Designing a minibinder against a bacterial DUF2188 domain-containing protein

The target, a DUF2188 domain-containing protein from bacteria: MASREQNEHKFTHWVTLPGGGRRYWLEISGRHGWYARYVKEVDATEQTTRFCQEIYNPSGELVEVHEKFPTDKGHRKVR

The starting minibinder, 69 residues long: QSADEVFDEFAARAESPAKRRVYRAIKRYAKENGIDISAKKLRLFFEVAQDQPPKVKFRTFKYLFGGGQ

Co-folded model of the target and the binder:
Amino acid sequence: MASREQNEHKFTHWVTLPGGGRRYWLEISGRHGWYARYVKEVDATEQTTRFCQEIYNPSGELVEVHEKFPTDKGHRKVR
Amino acid sequence: QSADEVFDEFAARAESPAKRRVYRAIKRYAKENGIDISAKKLRLFFEVAQDQPPKVKFRTFKYLFGGGQ
Repeated sequence: MASREQNEHKFTHWVTLPGGGRRYWLEISGRHGWYARYVKEVDATEQTTRFCQEIYNPSGELVEVHEKFPTDKGHRKVR
Repeated sequence: QSADEVFDEFAARAESPAKRRVYRAIKRYAKENGIDISAKKLRLFFEVAQDQPPKVKFRTFKYLFGGGQ
């Protein structure tokens, strides 16, 4: 039951999607150029349709994804 | 506020023994590996990932702050 205001406060970036939904994201930088991106997508009523975590190496390559929503698929290495 | 205080705060407020153990394990890992992280970044990390399983949280910490492992 996250509101638009709650999502805007929690995530630093978003764009509007076709159909009135949104994609939110937040990046957390680590050491030596590593970073994580947390992505949340909602529909026009602000109901969550996707939530995942992405891990990037110093070259900017995606090396791991953990998708929580709609189904928790666990860790998946992309390499 | 210090990173140690953030670790202790989240451990003390953990909903279960399993979650408490992971906060303490991450703290131990950080100290053993000389990882220096600001209290603000550590709090953001724990809050944005609060719904993730303990193993995912620790694995992510290792990637970001432990040199990719």

The site lies mostly on the target's β-strands, which present hydrophobic side chains (L26, I28, W34, Y38, I55) alongside polar ones (Q53, E64, H66, K68). The binder covers it with helix 3, helix 4 and the loop between them. Helix 3 lies over target L26, I28 and Y38, the loop meets target Q53 and H66, and helix 4 runs past target E64 and I55 toward G30 and R31.

Structures and outcomes here are computed, not measured, with each effect on binding judged from a predicted complex. Each round makes one or more replacements in the parent, meaning the best design so far.

1. L44W, in helix 3, gives a predicted loss, and the parent stays. The leucine rests against target L26 and I28, and so does the tryptophan. The larger ring finds no new partner, so its bulk may simply be harder to fit against this patch.

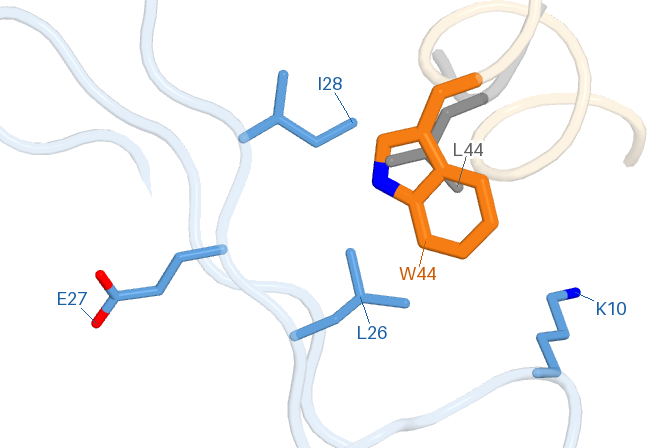
L44W beside target L26 and I28, with the old side chain in gray, the new one in orange and target residues in blue. Dashes in these pictures mark polar contacts in a single prediction; only those that persist from model to model count as bonds in the text.

2. F45Y in helix 3 and L64E in helix 4 bring a large predicted loss. In the parent, binder F45 touches target I28, while binder L64 sits against target W34, Y35 and A36 and forms a backbone hydrogen bond with target R31. The variant cannot be placed reliably on the target. Burying a carboxylate among hydrophobic groups is a plausible cause, though the replacements are not tested separately.

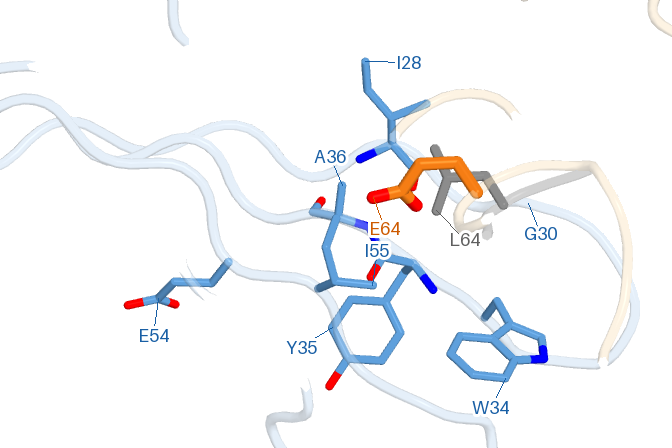
L64E, overlaid on the parent's pose, near target W34, Y35, A36 and I55.

3. With K41I in helix 3 and R59V and Y63W in helix 4, predicted affinity decreases sharply. Binder K41 hydrogen-bonds to target S29, binder R59 forms a salt bridge with target E64, and binder Y63 hydrogen-bonds to that glutamate while covering target W34 and I55. No dependable complex emerges for the variant, perhaps because so much polar pairing is disturbed at once.

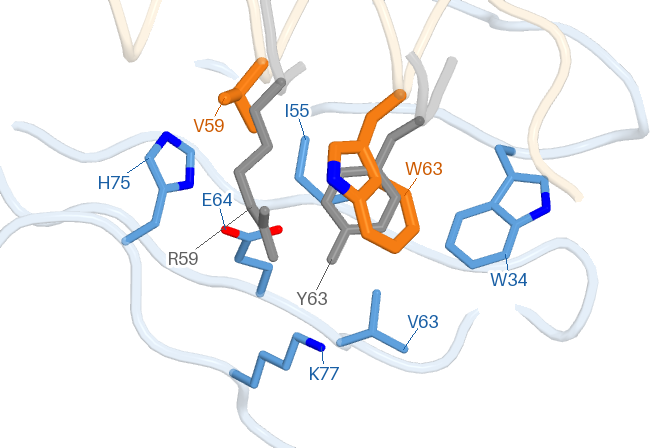
Y63W and R59V with target W34, I55, E64 and H75.

4. D51E, at the end of helix 3, yields a predicted gain and is carried forward. Either residue makes a backbone hydrogen bond to target K68, and the neighboring binder Q52 now leans on target F51. Glutamate keeps the charge and adds a methylene, which may let the adjoining loop settle more favorably.

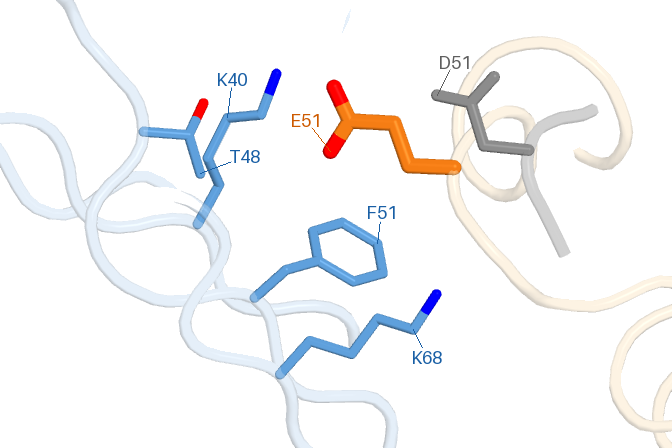
D51E near target K40, F51 and K68.

5. K41M and E47K in helix 3, together with Y63L in helix 4, produce a large predicted loss. Methionine gives up the lysine's hydrogen bonding to target S29, and position 47 only grazes target K10 with either charge. Binder L63 still reaches target W34, I55 and E64, but without an aromatic face. The binder's loop gains contact with target H66, while contacts with target F11 and F51 disappear. The lost bonding and the lost ring could both contribute.

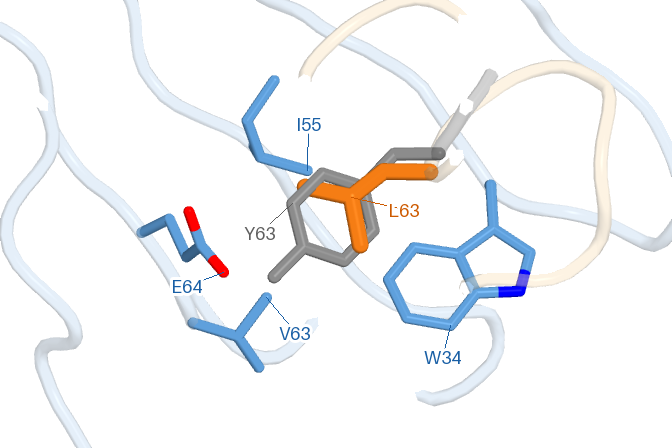
Y63L among target W34, I55, V63 and E64.

6. This round combines P53D in the connecting loop, F65Q in helix 4 and G68W in the tail, and predicted affinity falls steeply. Position 65 shifts from target G30 to R31, and the aspartate hardly reaches target K68. The tryptophan lands on target I28, while binder L44 loses that residue and binder K41 loses target S29. One reading is that the tail displaces helix 3, so that a new contact costs established ones.

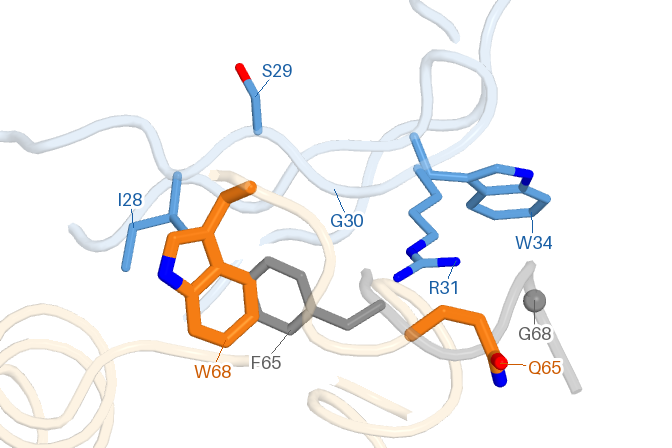
F65Q and G68W beside target I28, G30, R31 and W34.

7. R59P, alone in helix 4, causes a large predicted loss. The arginine's salt bridge to target E64 cannot survive, and the variant has no trustworthy docked arrangement. Proline also lacks the backbone NH that a helix needs, so the damage may be to the fold as well as the charge pair.

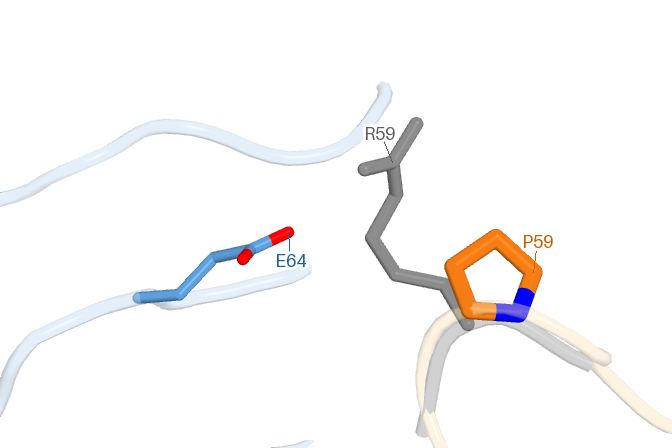
R59P next to target E64.

8. Predicted affinity decreases greatly with K41H and F45W in helix 3 plus F65E in helix 4. In the parent, binder K41 bonds to target S29, binder F45 brushes target I28 and Y38, and binder F65 lies on target G30. The variant's placement is too uncertain to read contacts from. Glycine leaves backbone exposed for a flat ring to cover, a job that probably suits glutamate poorly.

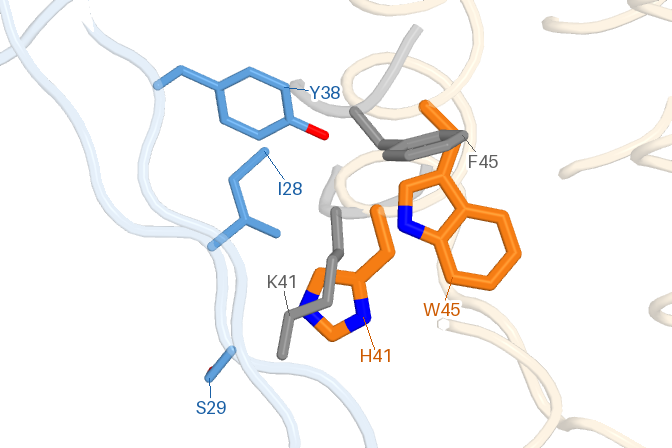
K41H and F45W, overlaid on the parent's pose, with target I28, S29 and Y38.

9. V48F and Q50E, both in helix 3, give a predicted loss. Phenylalanine keeps the valine's contacts with target F11, L26 and Y38 and adds target K10. The glutamate finds no lasting partner, and binder Q52 slips off target F51. A wider reach at one position evidently need not improve the whole interface.

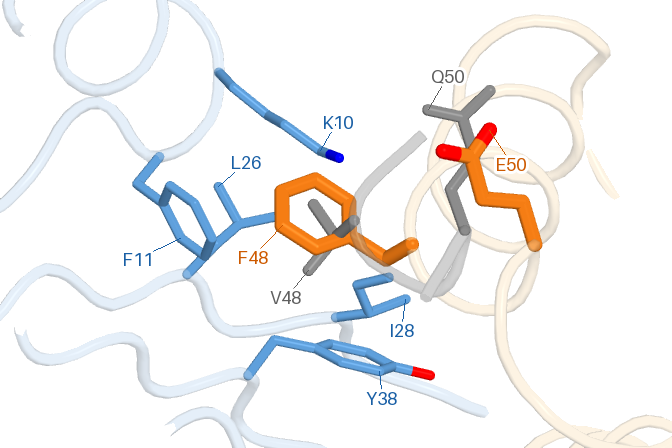
V48F and Q50E near target K10, F11, L26 and Y38.

10. L44V in helix 3 is paired with Y63H in helix 4, and predicted affinity decreases. Valine retains target I28 but no longer reaches L26. Histidine touches target I55 and hydrogen-bonds to target E64, but leaves W34. Both side chains are smaller than before, so reduced hydrophobic coverage is a likely explanation.

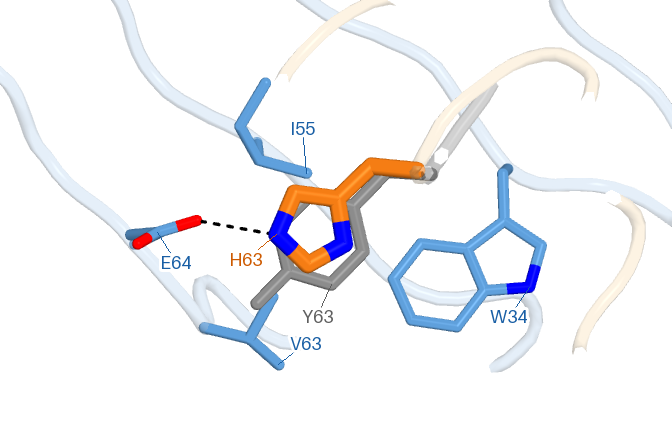
Y63H with target W34, I55, V63 and E64.

11. Q52L in the loop, with K57L and T60S in helix 4, brings a predicted gain, and all three enter the parent. Binder L52 gives up a hydrogen bond to target Q53 but fits against target F51, Q53 and H66. Binder S60 preserves the threonine's hydrogen bond to target Q53, and binder L64 now reaches target I55. Position 57 has no stable contact before or after. Nonpolar packing against the target's rings may drive the gain, but no replacement is isolated.

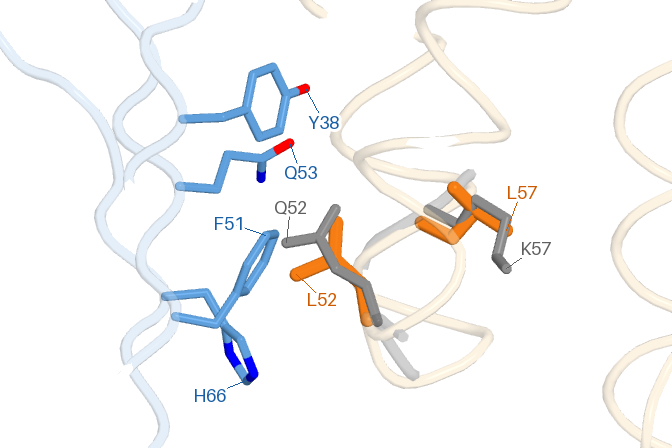
Q52L and K57L, shown with target Y38, F51, Q53 and H66.

12. E47D in helix 3, with Y63K and L64I in helix 4, leads to a predicted loss. In this parent binder E47 forms a salt bridge with target K10, which the shorter aspartate fails to keep. The new lysine pairs with target E64 but abandons target W34 and V63, and the isoleucine loses target W34 and Y35. The new charge pair, even with a backbone bond from binder G67 to target W34, seems not to repay these losses.

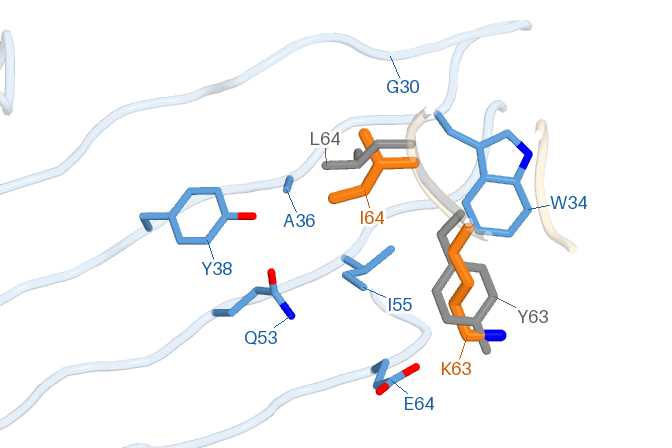
L64I and Y63K among target W34, A36, I55 and E64.

13. With E51I and L52A, where helix 3 meets the loop, predicted affinity drops a long way. Isoleucine touches target F51 and keeps the backbone bond to target K68, but forfeits the glutamate's salt bridge with target K40. Alanine holds none of the leucine's contacts with target F51, Q53 and H66. This corner of the binder may need the charge, the bulk or both.

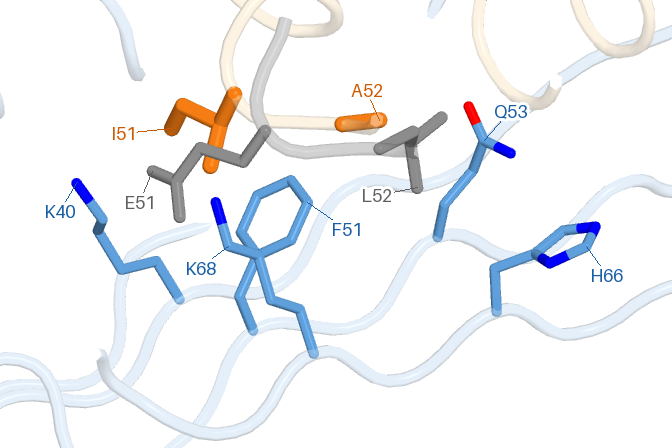
E51I and L52A beside target K40, F51, H66 and K68.

14. P53M in the loop and L64Y in helix 4 result in a large predicted loss. The parent's proline rests on target H66, and its leucine nestles among target W34, Y35, A36 and I55. No convincing pose is found for the variant. Tyrosine may be too large for that space, and removing proline may loosen the loop.

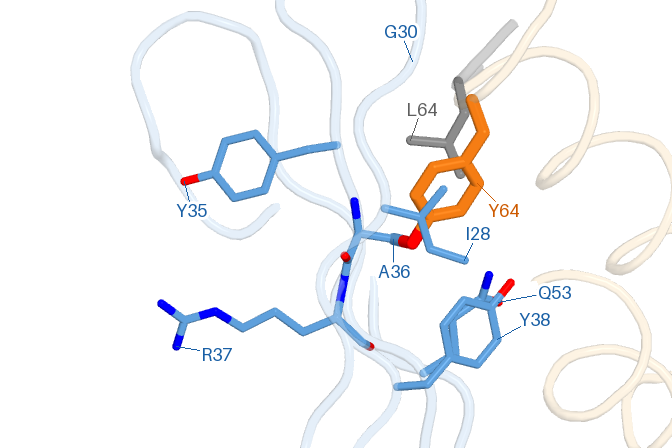
L64Y near target I28, Y35, A36 and Y38.

15. R59E and F65V, both in helix 4, lower predicted affinity severely. The variant's position on the target is unresolved, so any explanation rests on the parent. Glutamate would face target E64 with a like charge in place of a salt bridge, and valine would cover target G30 less well than a ring does.

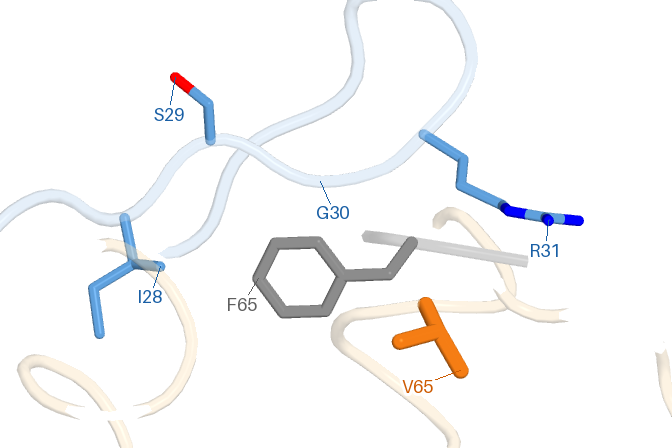
F65V beside target I28, S29, G30 and R31.

16. V48F in helix 3, now with G68Y and Q69T in the tail, leaves predicted affinity about unchanged, and the parent is kept. The phenylalanine again adds target K10 to its neighbors, and neither new tail residue engages the target steadily. The ring appears tolerable here, so the loss in round 9 may reflect Q50E or the different background.

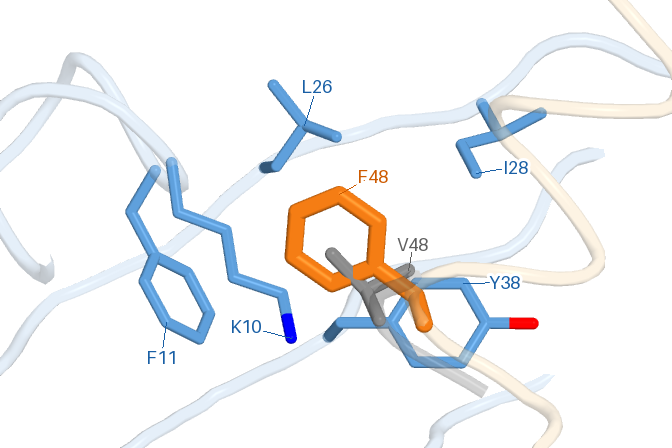
V48F with target K10, F11, L26 and Y38.

17. With L44Q and Q50K in helix 3, predicted affinity increases, and the variant becomes the parent. Glutamine still spans target L26 and I28. The lysine sits near target K10, a like-charge pairing that would normally be unfavorable, so these direct contacts do not explain the gain. The benefit may be indirect, since binder E51 now touches target F51 and forms a salt bridge with target K68.

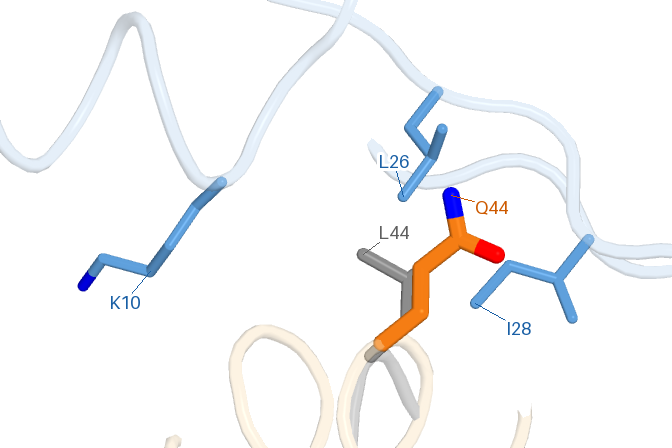
L44Q near target K10, L26 and I28.

18. S60N, in helix 4, gives a large predicted loss on its own. Serine hydrogen-bonds to target Q53, whereas asparagine bonds to target Y38, Q53 and E64 and touches I55. Elsewhere, however, binder Q44 loses target I28, binder E51 loses its salt bridge to target K68, and binder L64 loses target I55. Accommodating the amide probably shifts the binder enough to outweigh the added bonds.

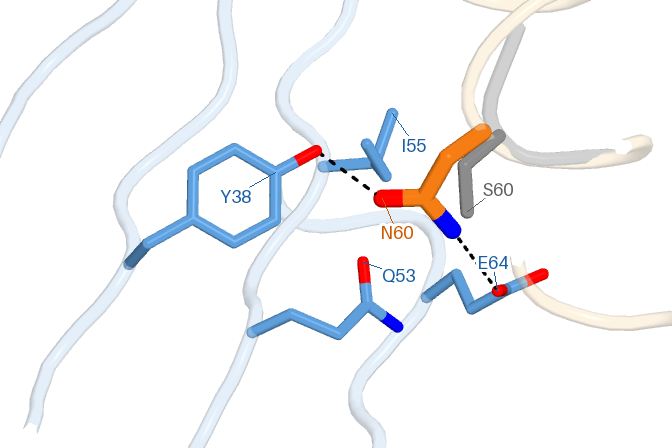
S60N among target Y38, Q53, I55 and E64.

19. L64M, in helix 4, makes no appreciable difference to predicted affinity and is not adopted. Methionine keeps the backbone bond to target R31 and the contacts with target Y35, A36 and I55, trading W34 for I28. A flexible hydrophobic chain of similar size seems an adequate substitute for leucine.

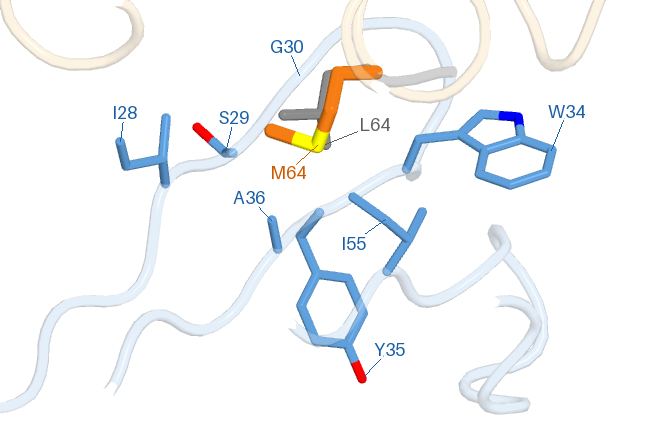
L64M with target I28, W34, Y35, A36 and I55.

The best design is the one from round 17. It carries L44Q, Q50K, D51E, Q52L, K57L and T60S, and shows a large predicted gain over the start, with a confidently modelled interface.

Its sequence: QSADEVFDEFAARAESPAKRRVYRAIKRYAKENGIDISAKKLRQFFEVAKELPPKVLFRSFKYLFGGGQ

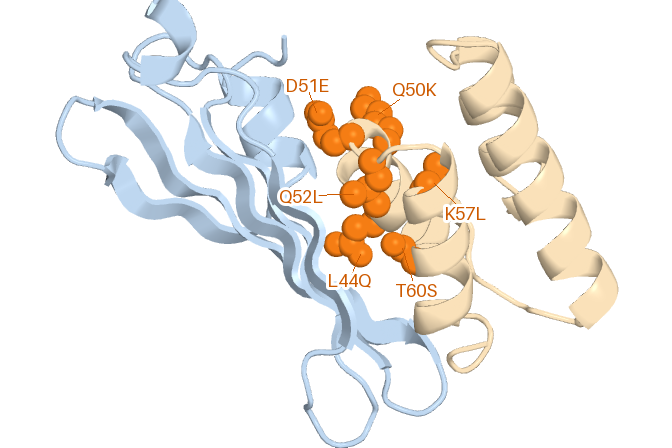
The final complex, with the target in pale blue, the binder in pale orange and the side chains that differ from the start as orange spheres.

Along binder helix 3, the predictions favor moderately sized side chains over target L26, I28 and Y38: glutamine or leucine at 44 and valine at 48. Larger rings at these positions bring no predicted benefit. Binder K41 supplies hydrogen bonding to target S29. At the turn into the loop, the favored combination is glutamate at 51, within reach of the target's lysines, leucine at 52 against target F51 and H66, and proline at 53.

On binder helix 4, the predictions favor arginine at 59 opposite target E64 and a small hydroxyl side chain at 60 for target Q53. They also favor tyrosine at 63 across target W34 and I55, leucine or methionine at 64 against target A36 and I55, and phenylalanine at 65 over target G30.

The clearest things to avoid, each tested alone, are tryptophan at 44, proline at 59 and asparagine at 60. Combined replacements argue less directly against shrinking binder positions 52 or 63, putting tyrosine at 64, or placing an acid at 59, 64 or 65. Throughout, an added contact is a poor guide to predicted affinity unless the rest of the interface holds.